The target is the energy transducer TonB from Pelagicoccus.

Target sequence: MSTMGTQLRRVAFAALLFSLASLTRLVAETFVSTDGTVYEGSIDYANEREVTIKTSDGGYATTAIADLESESASTVQRWMEANPDLSGVYTVWDTKPSVVRSRTAVTPPQLAAPGFKGLVSLHVILDETGKVSRAAVSKSTHDDLEEAAIDAMRKWSFKPAQVAGKNVKAHIAISFKFEA

Starting minibinder: MDYREYVLEDVTEDDFVAAMEAVLMNMGGDEETPYFILYPGPGFRMEYELGDNISFLYDRREGRVVFRASRRVSPRRVRRILRLLRRVLRERRR

Every structure and binding outcome here comes from computation, and none has been measured.

## Design 1: E21I

The starting binder is the first parent. Its Glu21, in the first helix, rests against the target's Leu119 and forms a salt bridge with Lys139. With isoleucine there, the variant is predicted to keep the parent's affinity. Ile21 only grazes both target residues and has no charge to pair with the lysine, so the salt bridge seems dispensable.

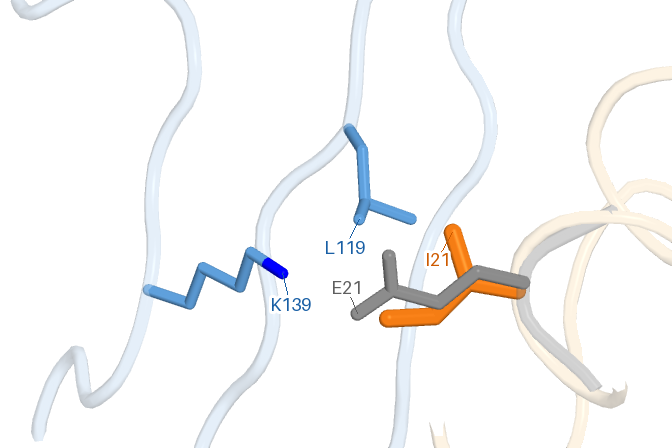
E21I beside target Leu119 and Lys139, with the old side chain in gray, the new one in orange and target residues in blue. The close-ups each come from a single predicted structure, whose polar contacts are dashed; a bond that most other predictions lack is treated as absent in the text.

## Design 2: E21L

Leucine now replaces the same glutamate next to the target's Leu119 and Lys139. In this binder, E21L is predicted to be a neutral change. Leu21 just brushes Leu119, and the binder's Met25 slips off target Gly118 and Leu119. A hydrophobic side chain apparently finds little to bury here.

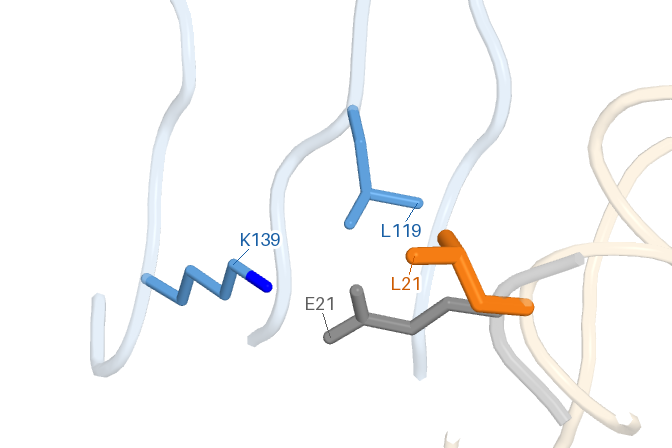
E21L with target Leu119 and Lys139.

## Design 3: E47R

Glu47, on the binder's third strand, makes a salt bridge with the target's Lys96. Once arginine reverses that charge, the modelled binding is neither tighter nor weaker. Arg47 has no lasting contact with the target. The binder's Glu49 also pairs with Lys96, which may cushion the loss.

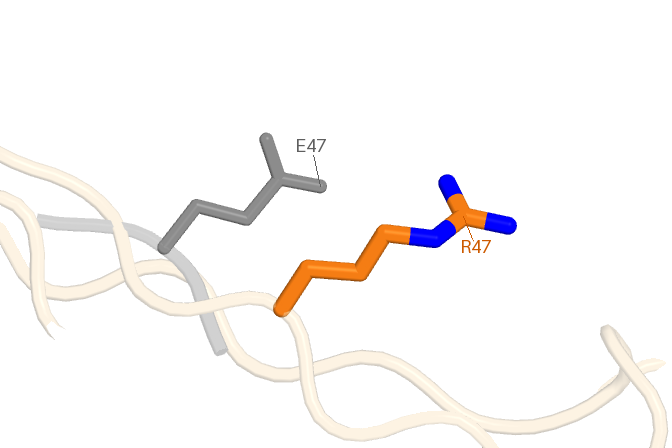
E47R, with the old binder laid onto the new pose and no target residue near enough to draw.

## Design 4: P40G

Pro40 sits in the loop after the binder's second strand, against the target's Thr91 and Trp93. One would expect the glycine variant to bind just as tightly as the parent. With no side chain, Gly40 only skims those residues, which suggests that the proline ring contributes little.

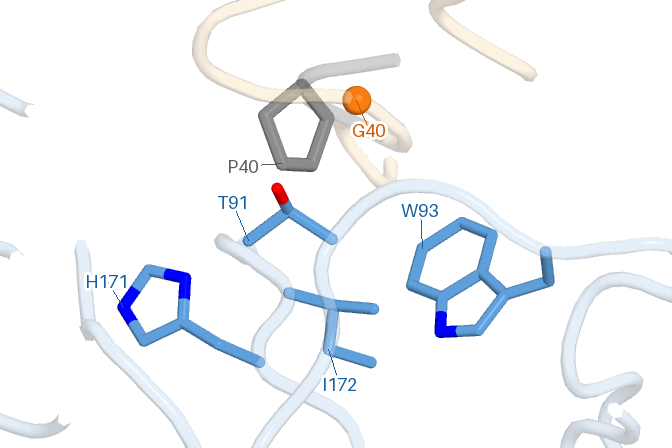
P40G with target Thr91, Trp93, His171 and Ile172.

## Design 5: P42A

Further along that loop, Pro42 makes glancing contact with the target's Val92. The prediction for alanine here is a probable wash. Ala42 meets Val92 just as lightly, as fits a position on the rim of the interface. The backbone hydrogen bond from binder Leu24 to target Lys177 also disappears, at no evident cost.

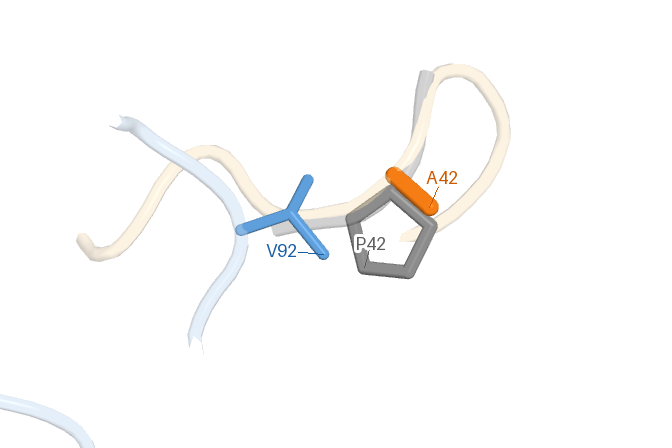
P42A with target Val92.

## Design 6: E21D

This change shortens the binder's Glu21, the partner of target Leu119 and Lys139, while keeping its charge. Basically, E21D leaves predicted binding where it was. Asp21 retains both the leucine contact and the salt bridge. Since keeping the charge and removing it come out alike, the position looks permissive.

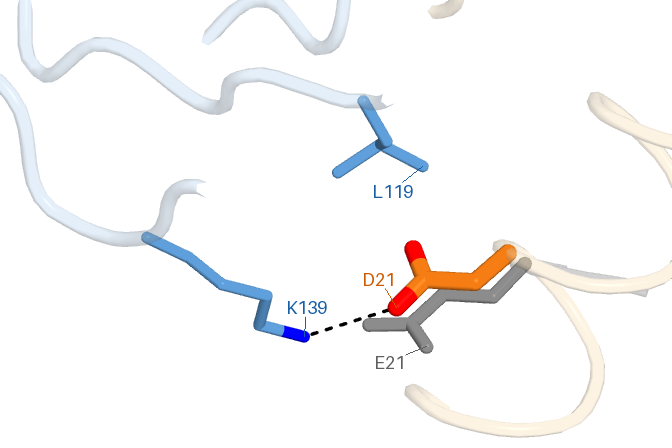
E21D with target Leu119 and Lys139.

## Design 7: L24D

Leu24, in the binder's first helix, lies against the target's Ser175 and Lys177, with a backbone hydrogen bond to the latter. The L24D variant is predicted to lose affinity.

Asp24 touches Leu119 and hydrogen bonds to Ser175, but it lets go of Lys177. Next to it, the binder's Met25 loses its hold on target Lys117 and Gly118. Partly burying a carboxylate costs it the water around it, and the new hydrogen bond probably cannot repay that or replace the leucine's nonpolar contact.

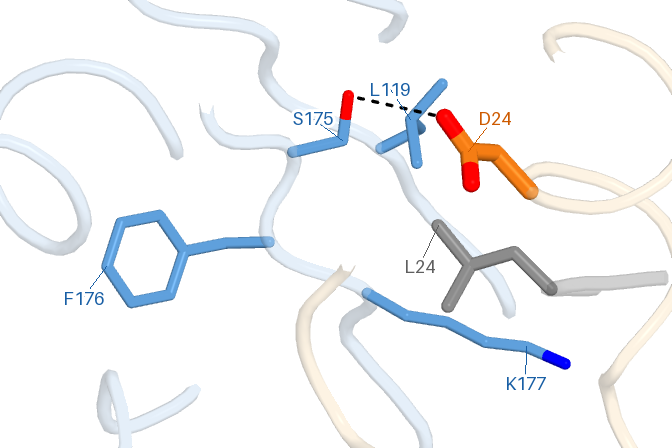
L24D with target Leu119, Ser175, Phe176 and Lys177.

## Design 8: M25W

The binder's Met25 lies across target Lys117, Gly118, Leu119 and Lys177, with a backbone hydrogen bond to Lys117. Introduced here, tryptophan is expected to be neutral for binding.

Trp25 still covers Lys117 through Leu119, and its backbone hydrogen bond is now with Lys177. The binder's Leu24 gives up its own bond to Lys177 and gains contact with Leu119. The patch seems open enough for a large ring, with gains and losses roughly cancelling.

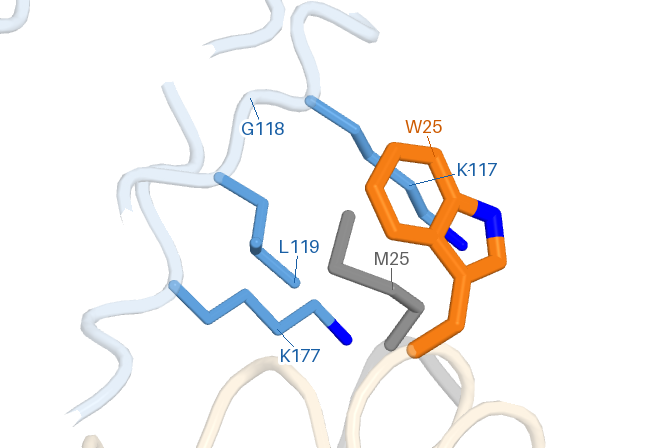
M25W with target Lys117, Gly118, Leu119 and Lys177.

## Design 9: L24H

Histidine takes the place of Leu24, the helix residue resting on the target's Ser175 and Lys177. With L24H in place, the modelled binding becomes weaker.

His24 keeps the backbone bond and contact with Lys177, but lies against Phe176 instead of Ser175. The binder's Met25 again loses its hydrogen bond to target Lys117. A flat, polar ring is probably a poor match for the space leucine fills, even without aspartate's negative charge.

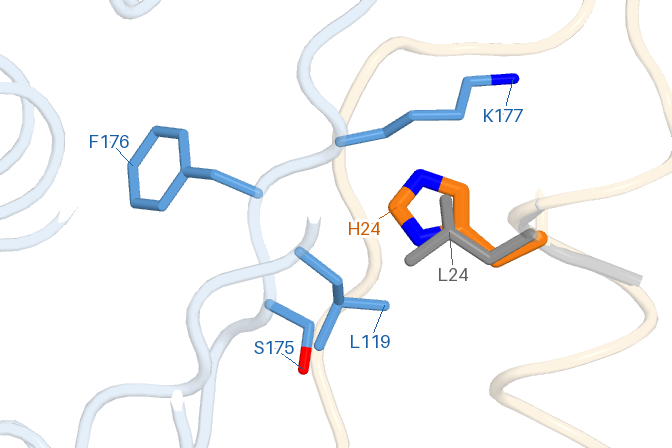
L24H with target Leu119, Ser175, Phe176 and Lys177.

## Design 10: P34Q

Pro34, in the loop leading into the binder's second strand, meets the target through a backbone-to-backbone hydrogen bond with Lys177. One would expect the P34Q variant to bind more tightly than the parent.

Gln34 keeps that bond and also reaches the target's Thr104, while the binder's Tyr35 settles against target Ser102. Proline constrains the backbone and has little reach, so a longer, more flexible residue may let this stretch fit more closely. This design becomes the parent.

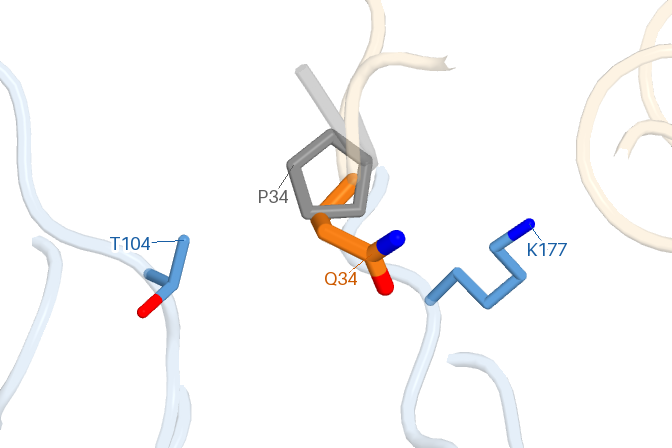
P34Q with target Thr104 and Lys177.

## Design 11: E49R

Glu49, on the binder's third strand, forms a salt bridge with the target's Lys96. For a switch to arginine, the computed verdict is a probable wash. Arg49 puts a positive charge near the lysine, yet that appears tolerable, perhaps because both side chains can move in solvent and the binder still has Glu47. Gln34 stays in the parent, and Arg49 is not adopted.

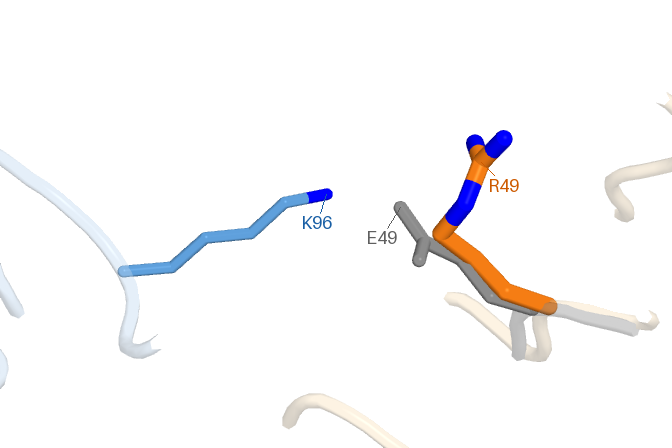
E49R with target Lys96.

## Design 12: Y39R

Tyr39, on the binder's second strand, nestles among target Trp93, Lys96, Pro97 and Ile172, and hydrogen bonds to the Pro97 backbone. Basically, Y39R pushes predicted binding downward.

Arg39 keeps the hydrogen bond and still touches Trp93 and Lys96, but it no longer fits against Pro97 and Ile172. It also brings a positive charge up to Lys96. A similar charge was tolerated at position 49, so the lost aromatic packing is the likelier cause, though repulsion may matter more in this tighter spot.

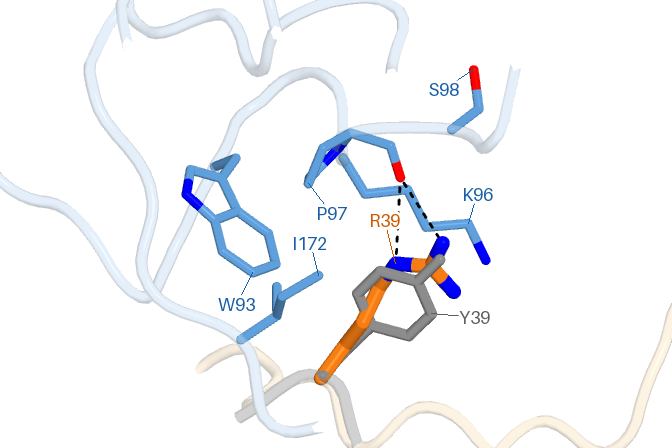
Y39R with target Trp93, Lys96, Pro97, Ser98 and Ile172.

## Design 13: Y35F

Tyr35, also on the second strand, leans on the target's Ser102, Trp156 and Phe176. The Y35F variant is expected to match the parent's affinity. Phe35 keeps all those contacts, so the hydroxyl seems to add little in this parent.

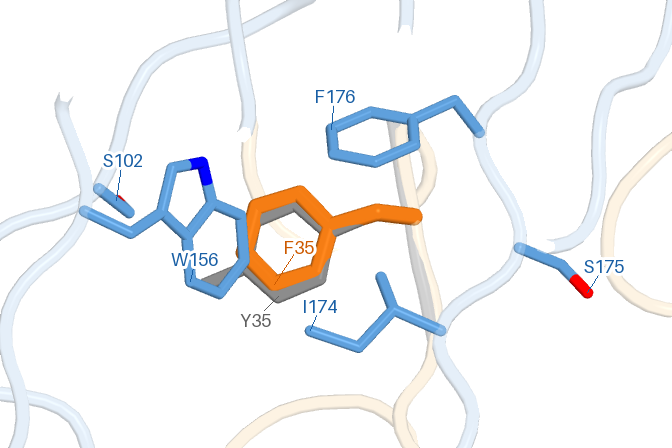
Y35F with target Ser102, Trp156, Ile174, Ser175 and Phe176.

## Design 14: Y35Q

Glutamine removes the whole ring that Tyr35 presents to target Ser102, Trp156 and Phe176. The prediction is that Y35Q is neutral for binding. Gln35 loses Ser102 but still lies against both aromatic residues. A long polar side chain apparently covers enough of this surface.

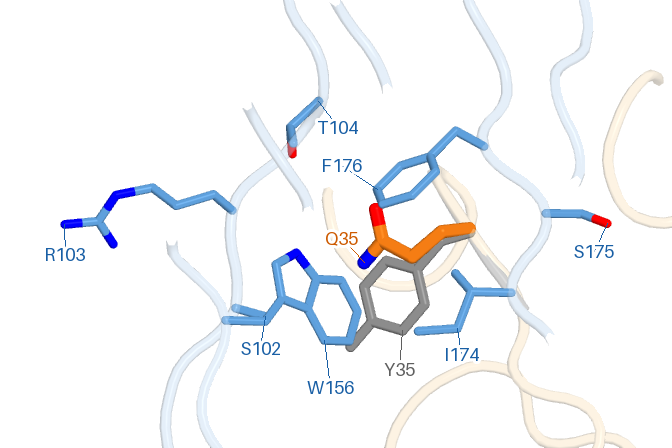
Y35Q with target Ser102, Thr104, Trp156, Ile174 and Phe176.

## Design 15: F36M

The binder's Phe36 pairs backbone to backbone with the target's Ser175 and also rests against it. Once F36M is introduced, the binder is predicted to bind more tightly.

Met36 keeps the backbone bond but drops the packing contact. The gains are next door, where binder Gln34 now hydrogen bonds to target Glu179, and binder Tyr35 to target Ser102. Replacing a rigid ring with a pliable chain may let the strand seat better. This design, carrying P34Q and F36M, becomes the parent.

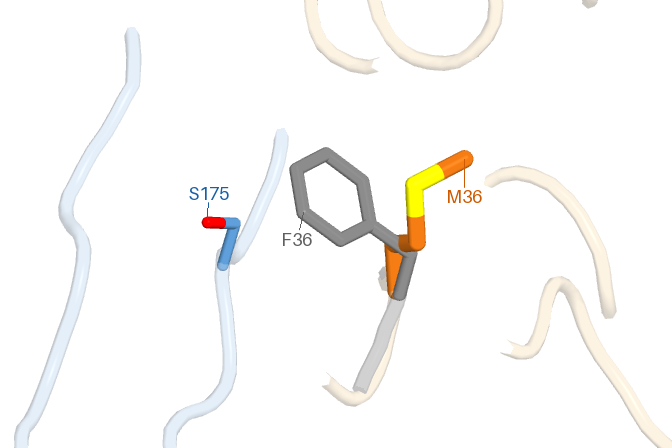
F36M with target Ser175.

## Design 16: L24V

Valine shortens the binder's Leu24, which still lies against target Ser175 and Lys177. One would expect this variant to bind more weakly than the parent.

Val24 retains the backbone bond to Lys177 but no longer packs against either residue. The binder's Glu21 gains contact with target Lys139, evidently without making up the difference. Valine is nonpolar but has less reach and suits helices less well. Taken with aspartate and histidine, this points to leucine's size and shape mattering along with its hydrophobicity.

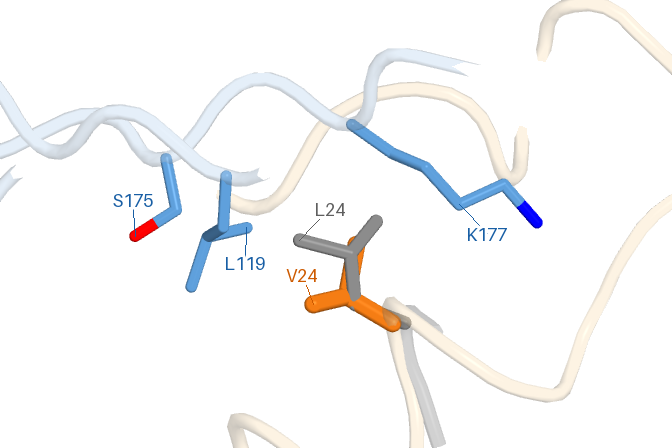
L24V with target Leu119, Ser175 and Lys177.

## Design 17: I37F

Ile37, in the middle of the binder's second strand, sits against the target's Trp156 and Ile174 in this parent. The computed effect of phenylalanine here is a probable impairment.

Phe37 keeps those contacts and extends to Val99, Phe158 and Ile172. However, binder Gln34 leaves target Thr104, and binder Tyr35 loses its packing and hydrogen bond with Ser102 while picking up Ile174. The larger ring may prop the strand out of position, so touching more of the target need not help.

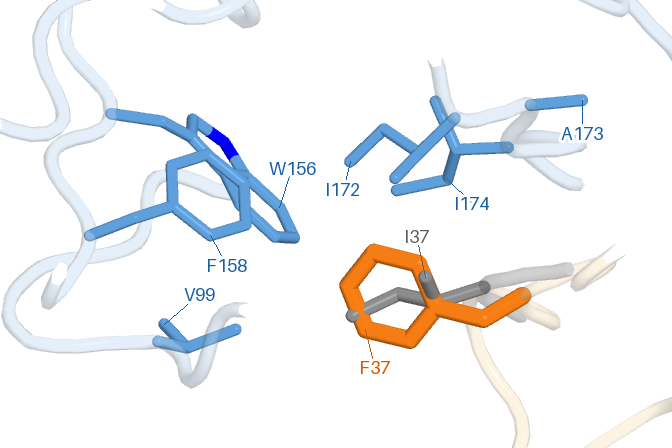
I37F with target Val99, Trp156, Phe158, Ile172, Ala173 and Ile174.

## Design 18: R60L

Arg60 is in a binder loop and makes no persistent contact with the target. Basically, R60L does not move predicted binding. Leu60 does not engage the target either, which probably explains the indifference.

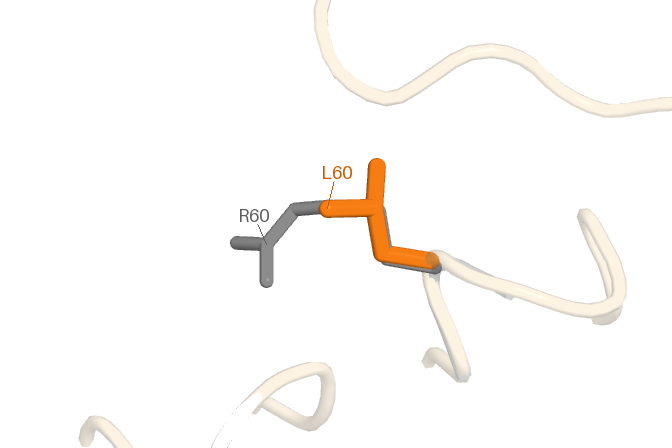
R60L, with no target residue close enough to be shown.

## The best design

The best design overall is design 15, which carries P34Q and F36M. It is predicted to bind far better than the starting minibinder, and its interface is modelled with confidence.

Final sequence: MDYREYVLEDVTEDDFVAAMEAVLMNMGGDEETQYMILYPGPGFRMEYELGDNISFLYDRREGRVVFRASRRVSPRRVRRILRLLRRVLRERRR

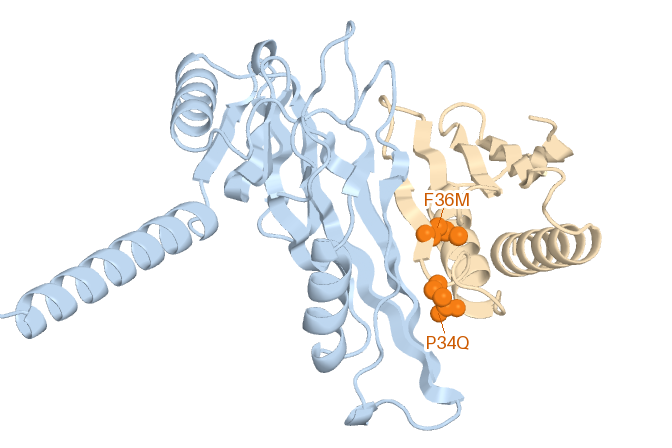
The final complex, with the target in pale blue, the binder in pale orange and the side chains that differ from the start as orange spheres.

## What this target wants

The predictions favor a binder that runs a strand alongside the target's Ala173 to Lys177, with binder residues 34, 36 and 38 making backbone hydrogen bonds. Flexible side chains do well at the start of this stretch: glutamine at 34 reaches target Thr104 and Glu179, and methionine is preferred to phenylalanine at 36.

Binder positions 24, 37 and 39 appear to carry the side-chain fit. The models favor leucine at 24 against target Ser175 and Lys177, a compact hydrophobic residue such as isoleucine at 37 against Trp156 and Ile174, and tyrosine at 39 among Trp93, Lys96, Pro97 and Ile172. They argue against polar or shorter residues at 24, a bulky ring at 37 and arginine at 39.

Binder positions 21, 25, 35, 40, 42, 47, 49 and 60 tolerate the changes tried, each made singly. No individual salt bridge to target Lys96 or Lys139 looks essential, so predicted affinity seems to depend more on a well-seated strand and snug packing than on charge pairing.